Designing a small binder for a cyanobacterial thioredoxin

The starting design is a 94-residue minibinder that lays its beta strands against the target, a thioredoxin from Cyanophyceae. All structures and changes in binding here are computed, and none has been confirmed by measurement.

Target: MKFISEADFTPQVLQANVPVVVHFSAPWCGLCRLVEPLLAQLQEQYGNQMCLVGVNADESLHLSSRYRLRMLPTLLVIQDGQVQHRVETFQSRDQLYQQLHQAVEAILTVPTVASV

Starting design: HNYELLSENLFEVDDNFYVLVVIVKVGDREINAQVGGELEGDNAEIGPVFKDKKLFKKPKIYKSKVKASSVDELIDIIEEVSEEKLEEFVEEIQ

Computed backbone of the complex, before any changes:
């Protein structure tokens, strides 16, 4: 998983042309270790249709404040600069994967409509 | 107890590393507490332990090294530490 700085967040997340899964974590977060291989699996499923980035919440205080982080891990699915799905708690690996999969799938299967 | 247990989930991170995630209700507040533990030889390292934290302040991290030579012992210790720390956390917010 690629970790980015606050300076890279706008160009790599907010301005991305595909859905971006953002993993807010920290070195002291044990549960974040469990989540990382699951996110790698998700990205392998979607390939170039999805981006995956990590953010160290301790080193990214502006982003932590902007997204009102209360606990780690916190996962966001962002499309066109807007948060489409947010996960702070989950019951199992499978439940977390299903939530993220459904959020990304919903974004990728919405037909493009002409501006009205 | 001054809290209501909402959920308790033990996650196997890998063969030797487990994290217990506990969500409790205290009045109108929900608290997510996490206790990790990892086996290393005849010992376990327990931590970090944290709850609802303002990420503008470093989380309070508790680490201790204790005797444990099996996953079953590790899990028992994680559960004991979790219960002790939850009681401390609840007292801090009362």
């Amino acid at each position: 998983m690629k970790f980015i700085s606050e300076a890279d967040f706008t160009p790599q997340v907010l301005q991305a042309n595909v859905p971006v899964v953002v993993h807010f974590s920290a070195p002291w977060c044990g549960l974040c270790r469990l989540v990382e291989p699951l996110l790698a699996q998700l990205q392998e499923q979607y390939g170039n249709q999805m981006c995956l980035v990590g953010v160290n919440a301790d080193e990214s205080l502006h982003l932590s404040s902007r997204y009102r982080l209360r606990m780690l891990p916190t996962l966001l699915v962002i499309q066109d600069g807007q948060v489409q799905h947010r996960v702070e708690t989950f019951q199992s690996r499978d439940q977390l994967y299903q939530q993220l999969h459904q959020a990304v799938e919903a974004i990728l299967t919405v037909p493009t409509v002409a501006s009205v | 107890h001054n809290y209501e247990l909402l959920s308790e989930n033990l996650f196997e991170v890998d063969d030797n590393f487990y994290v217990l995630v506990v969500i409790v209700k205290v009045g109108d507040r929900e608290i997510n507490a996490q206790v990790g533990g990892e086996l290393e030889g005849d010992n376990a390292e327990i931590g970090p332990v944290f709850k609802d934290k303002k990420l503008f302040k470093k989380p309070k991290i508790y680490k201790s090294k204790v005797k444990a030579s099996s996953v079953d012992e590790l899990i028992d210790i994680i559960e004991e530490v979790s219960e002790e720390k939850l009681e401390e956390f609840v007292e801090e917010i009362q």

The binder's F11, V13, F17 and V19 cover the target helix bearing G30, L31, R33 and L34, while binder D14 and E38 form salt bridges with R33. Binder Q34 hydrogen-bonds to the backbone of target L72, and binder P59 and I61 lie against target W28. Each replacement below is made in the binder and judged against the working design, the best so far.

Binder F17 rests on target G30 and R33, and binder N32 grazes target M71. Would F17S+N32V disrupt binding?

Prediction: Yes, severely. No reliable pose emerges. Serine may leave the helix uncovered, but the two replacements cannot be separated here.

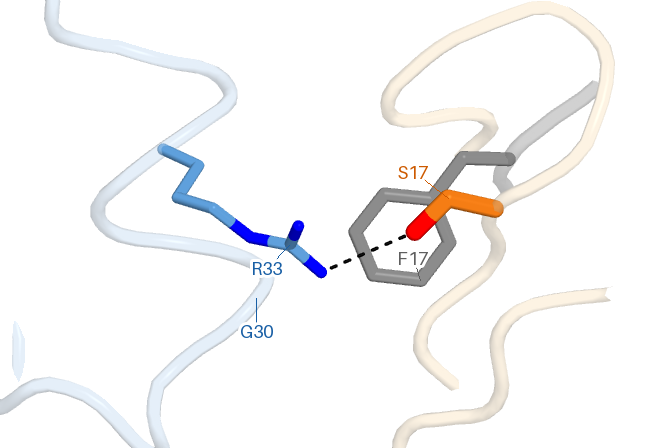
F17S near target G30 and R33, with the old side chain gray, the new one orange and target residues blue. Here and below, any dashes link polar atoms that lie close in one sampled model; a bond that most other predictions lack is treated as absent in the text.

Does F17M alone, swapping that ring over G30 and R33 for a flexible chain, raise binding?

Prediction: It doesn't; it lowers it. M17 meets target L34 instead. Binder E30 gains a salt bridge to target R70, but binder V13 and D14 lose R33, and F11 loses L34. The flat ring probably seats this whole edge.

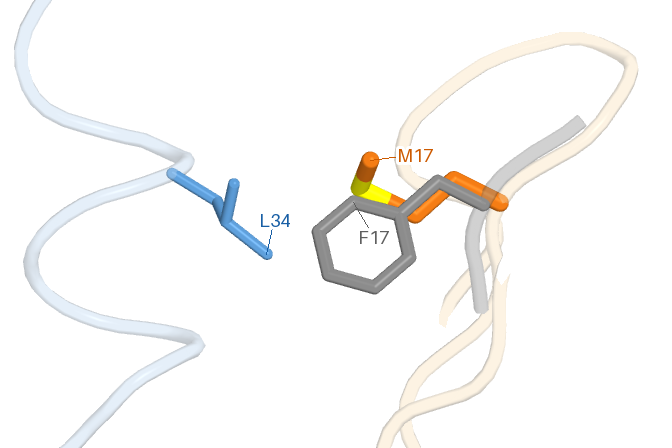
F17M beside target L34, with the old binder laid onto the new pose.

Binder F11 nestles among target L31, L34, F90, Q91 and S92. In what direction, if any, would F11E move binding?

Prediction: Sharply downward, with no dependable pose. Burying a charge among leucines and a phenylalanine is likely costly.

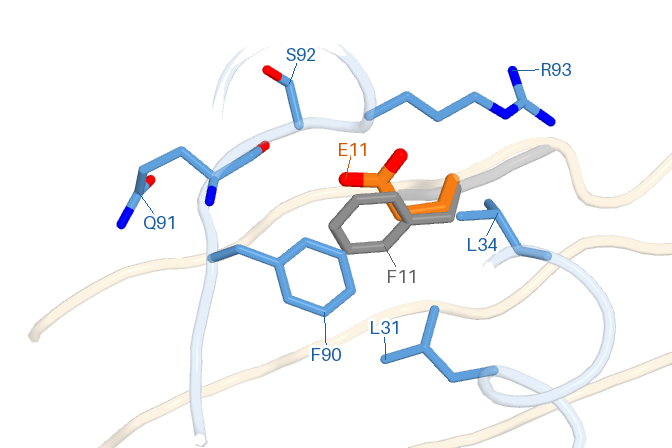
F11E laid onto the earlier pose, among target L31, L34 and F90 to R93.

Binder Q34 hydrogen-bonds to the backbone of target L72. If you tried Q34M, what would you anticipate?

Prediction: A steep decline, and the binder finds no convincing placement. Methionine is similar in size but lacks the amide, suggesting that the hydrogen bond matters more than filling space.

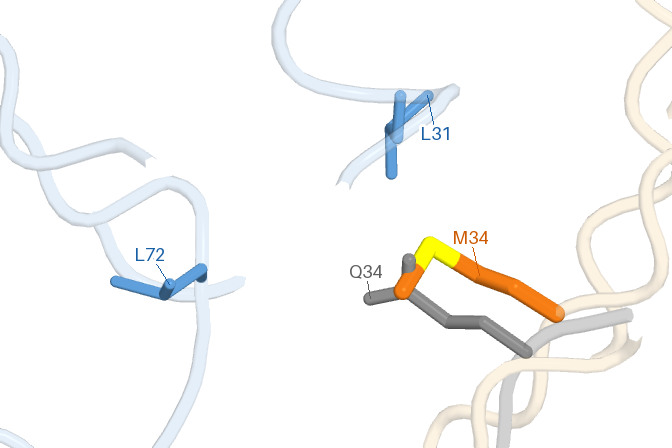
Q34M with target L31 and L72.

Binder N32 only brushes target M71. Does N32W damage binding?

Prediction: It does; binding suffers. W32 lies against target M71 and T89, so added contact is not enough. The bulky ring may fit poorly here.

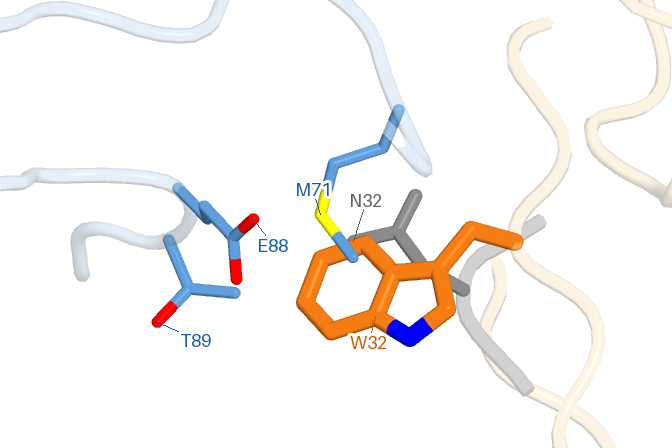
N32W with target M71, E88 and T89.

Binder E12 has a backbone hydrogen bond with target R93, and F17 covers target G30 and R33. Would E12M+F17V disrupt binding?

Prediction: Yes, badly, leaving no trustworthy pose. Losing the ring is a plausible cause, given F17M, though E12M may contribute.

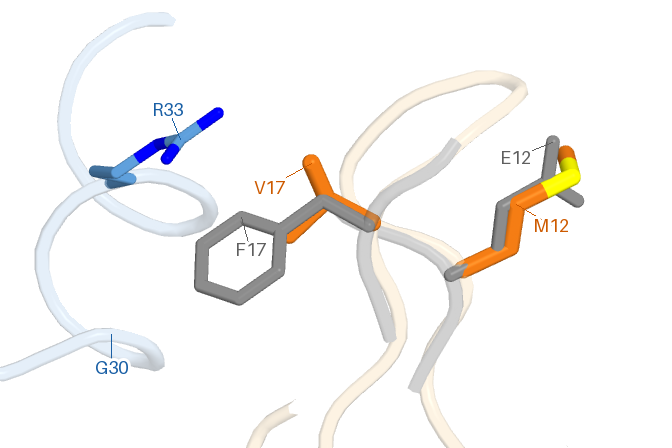
E12M+F17V laid onto the earlier pose, near target G30 and R33.

Binder L55, in a loop, touches target L69. Does L55M raise binding?

Prediction: It doesn't; binding is flat. M55 makes no lasting contact, and binder K53 comes near the like-charged target R70. The leucine's contact seems dispensable. The starting design remains the working design.

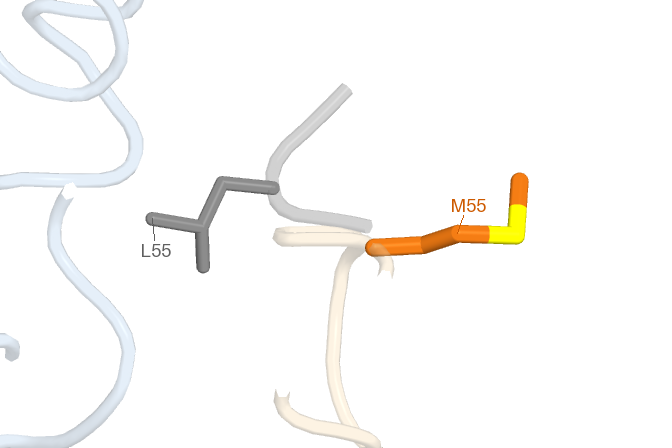
L55M, with the old binder laid onto the new pose and no target residue close enough to draw.

Binder N32 skims target M71, while binder F89, in a helix, has no consistent target contact. Which way, if any, would N32Q+F89Y move binding?

Prediction: Upward, and this becomes the working design. Q32 presses on M71 and hydrogen-bonds to the backbone of target L72, and binder I23 also meets M71. Y89 stays off the interface. Glutamine's longer reach is an appealing explanation, but neither replacement is tested alone.

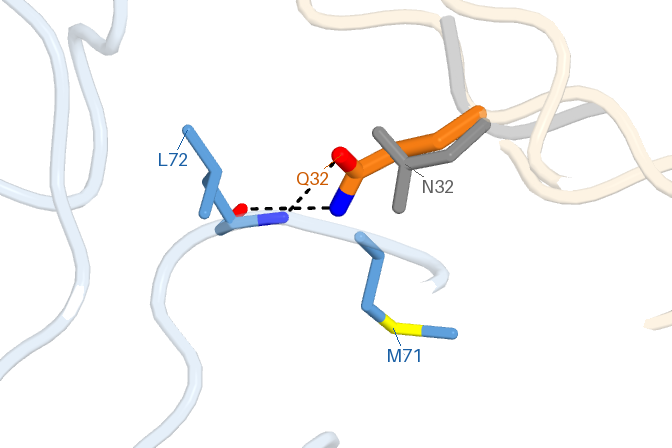
N32Q with target M71 and L72, the old binder laid onto the new pose.

Binder V13 sits against target R33 and L34 and now has a backbone hydrogen bond with target R93. What would you anticipate from V13Y?

Prediction: A large decline. Y13 touches target L34 and P37 but loses R33 and R93, while binder F17 and V19 pick up L34. Tyrosine is probably too big to preserve the close fit.

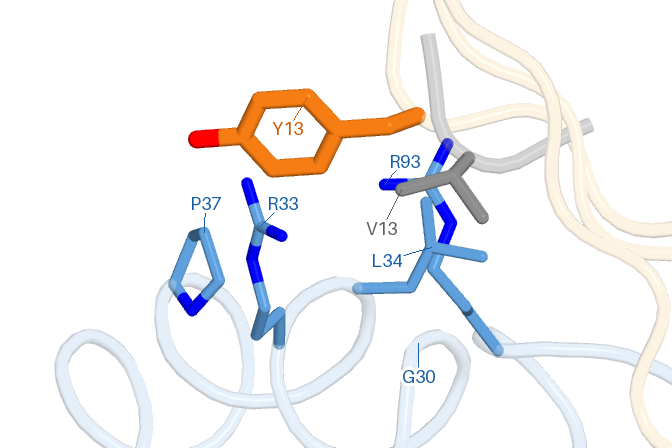
V13Y with target G30, R33, L34, P37 and R93.

Binder K53, in a loop, lies along target R70 and M71. Does K53M damage binding?

Prediction: It doesn't; binding improves, and the working design takes on K53M. Methionine keeps those contacts and adds target L69 and L72. It likely suits these hydrophobic neighbours while removing a positive charge beside R70.

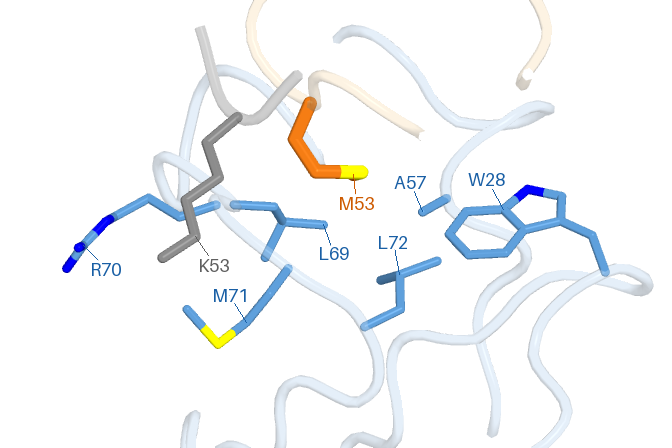
K53M with target W28, A57 and L69 to L72.

Binder K51 leans on target W28 and forms a salt bridge with target D58. Would K51Y disrupt binding?

Prediction: No, binding looks undisturbed. Y51 keeps W28, reaches target M71 and hydrogen-bonds to the L72 backbone, while binder F56 gains target L69, R70 and M71. But the salt bridge goes, binder V21 loses target L31, and binder I23 and Q32 lose M71. Gains and losses apparently cancel, and K51 stays.

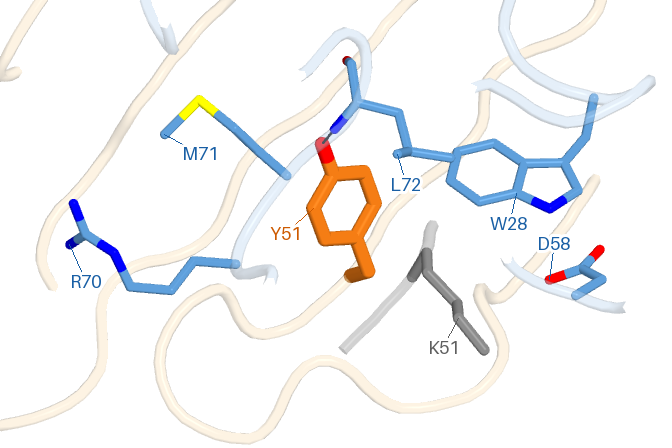
K51Y with target W28, D58, R70, M71 and L72.

Binder E38 pairs with target R33, and binder V49 touches target W28. Does E38A+V49R raise binding?

Prediction: It doesn't; it lowers it. R49 keeps contact with W28 and hydrogen-bonds to its backbone, but A38 no longer engages the target. The lost salt bridge may outweigh the new bond, though either replacement could be responsible.

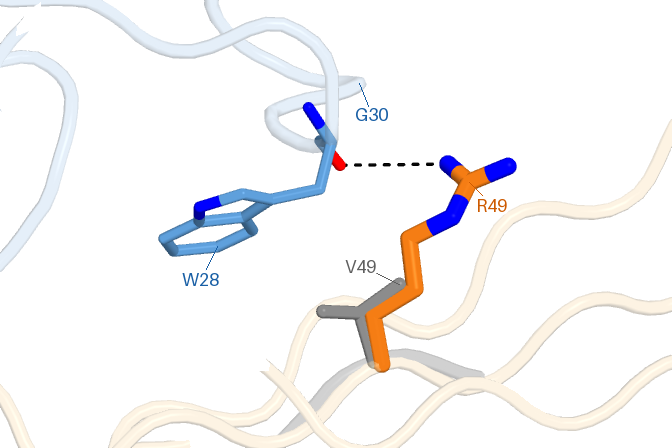
V49R with target W28 and G30.

Binder F11 now contacts target L31, L34 and F90, and E12 has its backbone bond to target R93. In what direction, if any, would F11L+E12I move binding?

Prediction: Far downward. L11 keeps L31 and F90, trading L34 for target Q91, and I12 merely grazes Q91 and S92. Binder F17 shifts to L34 and, like V13 and D14, loses target R33. Leucine may underfill the site, or isoleucine may disturb the strand.

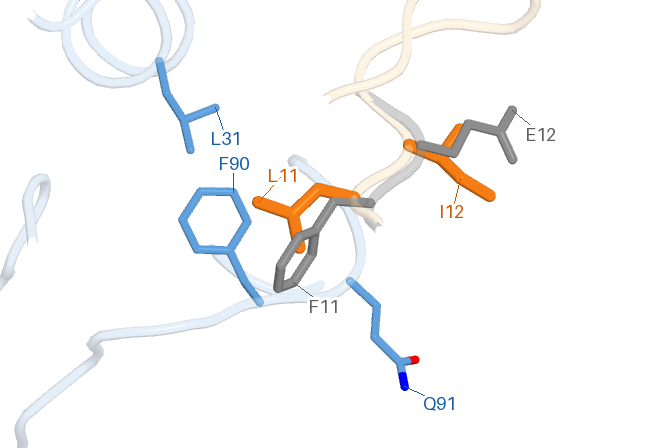
F11L+E12I with target L31, F90 and Q91, the old binder laid onto the new pose.

With F11 on that same hydrophobic patch and E38 paired with target R33, what would you anticipate from F11N+E38I?

Prediction: A severe decline, without a credible pose. A polar group replaces the ring and a charge partner disappears; either could be enough.

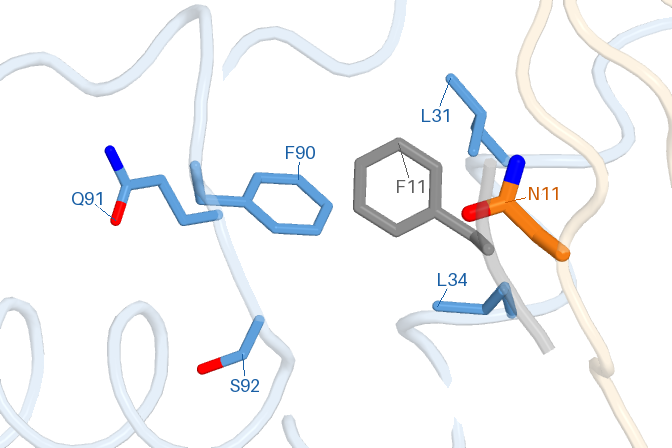
F11N with target L31, L34, F90, Q91 and S92.

Binder E12 holds target R93 through the backbone, and F17 lies over target G30 and R33. Does E12W+F17D damage binding?

Prediction: It does, heavily. W12 hardly reaches R93, and D17 makes no stable contact despite its charge complementing R33. As with F17M, binder V13 and D14 lose R33 and F11 loses L34, which again suggests the ring's importance without clearing E12W.

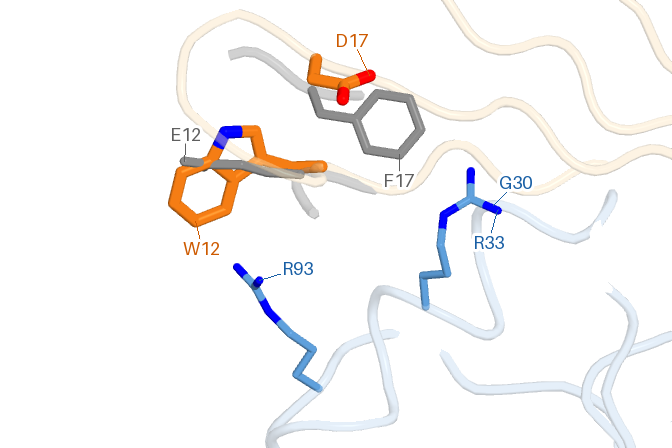
E12W+F17D with target G30, R33 and R93.

Binder Q32 touches target M71 and hydrogen-bonds to the L72 backbone. Would Q32I disrupt binding?

Prediction: Yes, greatly. I32 retains M71 but cannot make the bond. Binder Q34 also loses its contact with target C29 and its bonds to the G30 and L31 backbone. The two glutamines seem to work together.

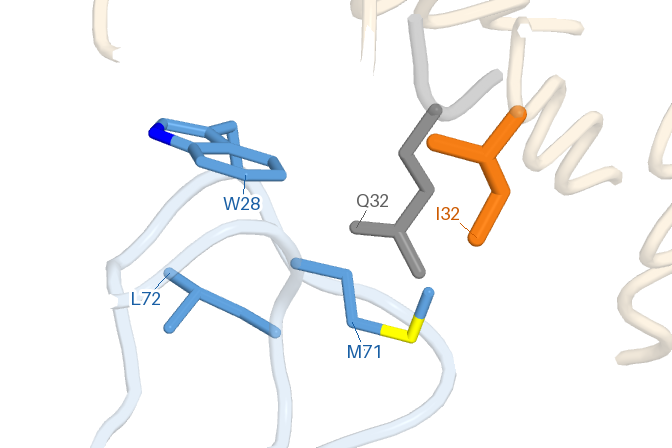
Q32I with target W28, M71 and L72.

Binder L5, on the first strand, has no regular contact with the target. Does L5I raise binding?

Prediction: It does, and L5I joins the working design. I5 also stays clear of the target, and binder I23 loses target M71, so the contacts do not explain the gain. Isoleucine's preference for strands might steady the fold.

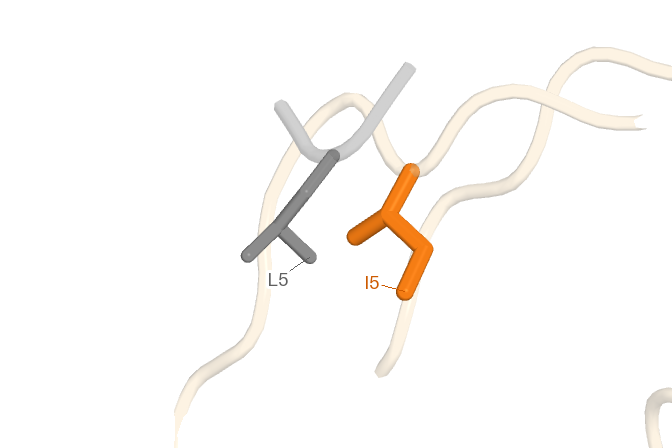
L5I, with no target residue close enough to draw.

The best design overall carries L5I+N32Q+K53M+F89Y. It is predicted to bind far better than the start, with a confidently modelled interface.

Final design: HNYEILSENLFEVDDNFYVLVVIVKVGDREIQAQVGGELEGDNAEIGPVFKDMKLFKKPKIYKSKVKASSVDELIDIIEEVSEEKLEEYVEEIQ

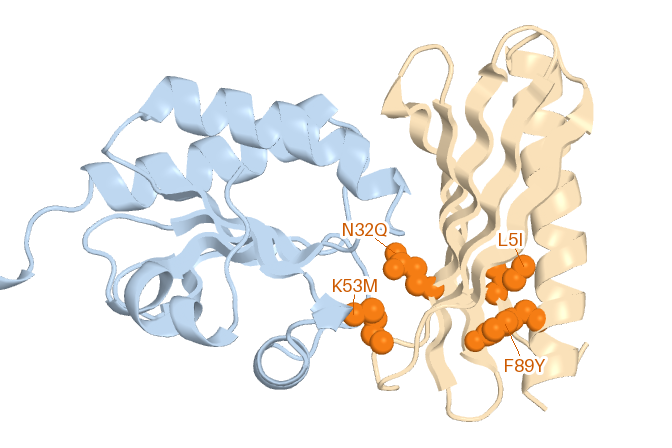
The final complex, target pale blue and binder pale orange, with side chains that differ from the start as orange spheres.

Against this target, the predictions favor a snug hydrophobic cover for its helix: phenylalanine at binder position 11 against L31, L34 and F90, another at 17 over G30 and R33, and a compact valine at 13. They favor glutamines at binder positions 32 and 34, whose amides can bond to the exposed backbone around target L72, G30 and L31. Beside target L69 and R70, they prefer methionine to lysine at binder position 53.

Around this core, binder V49, K51 and P59 contact target W28, and binder E30, E38 and K51 pair with target R70, R33 and D58 respectively. The value of each salt bridge is uncertain, and positions 51 and 55 tolerate the replacements tried. The predictions argue against a charge at 11, losing the ring at 17, a large ring at 13 or 32, and trading either glutamine for a hydrophobic side chain, even one that still touches the target.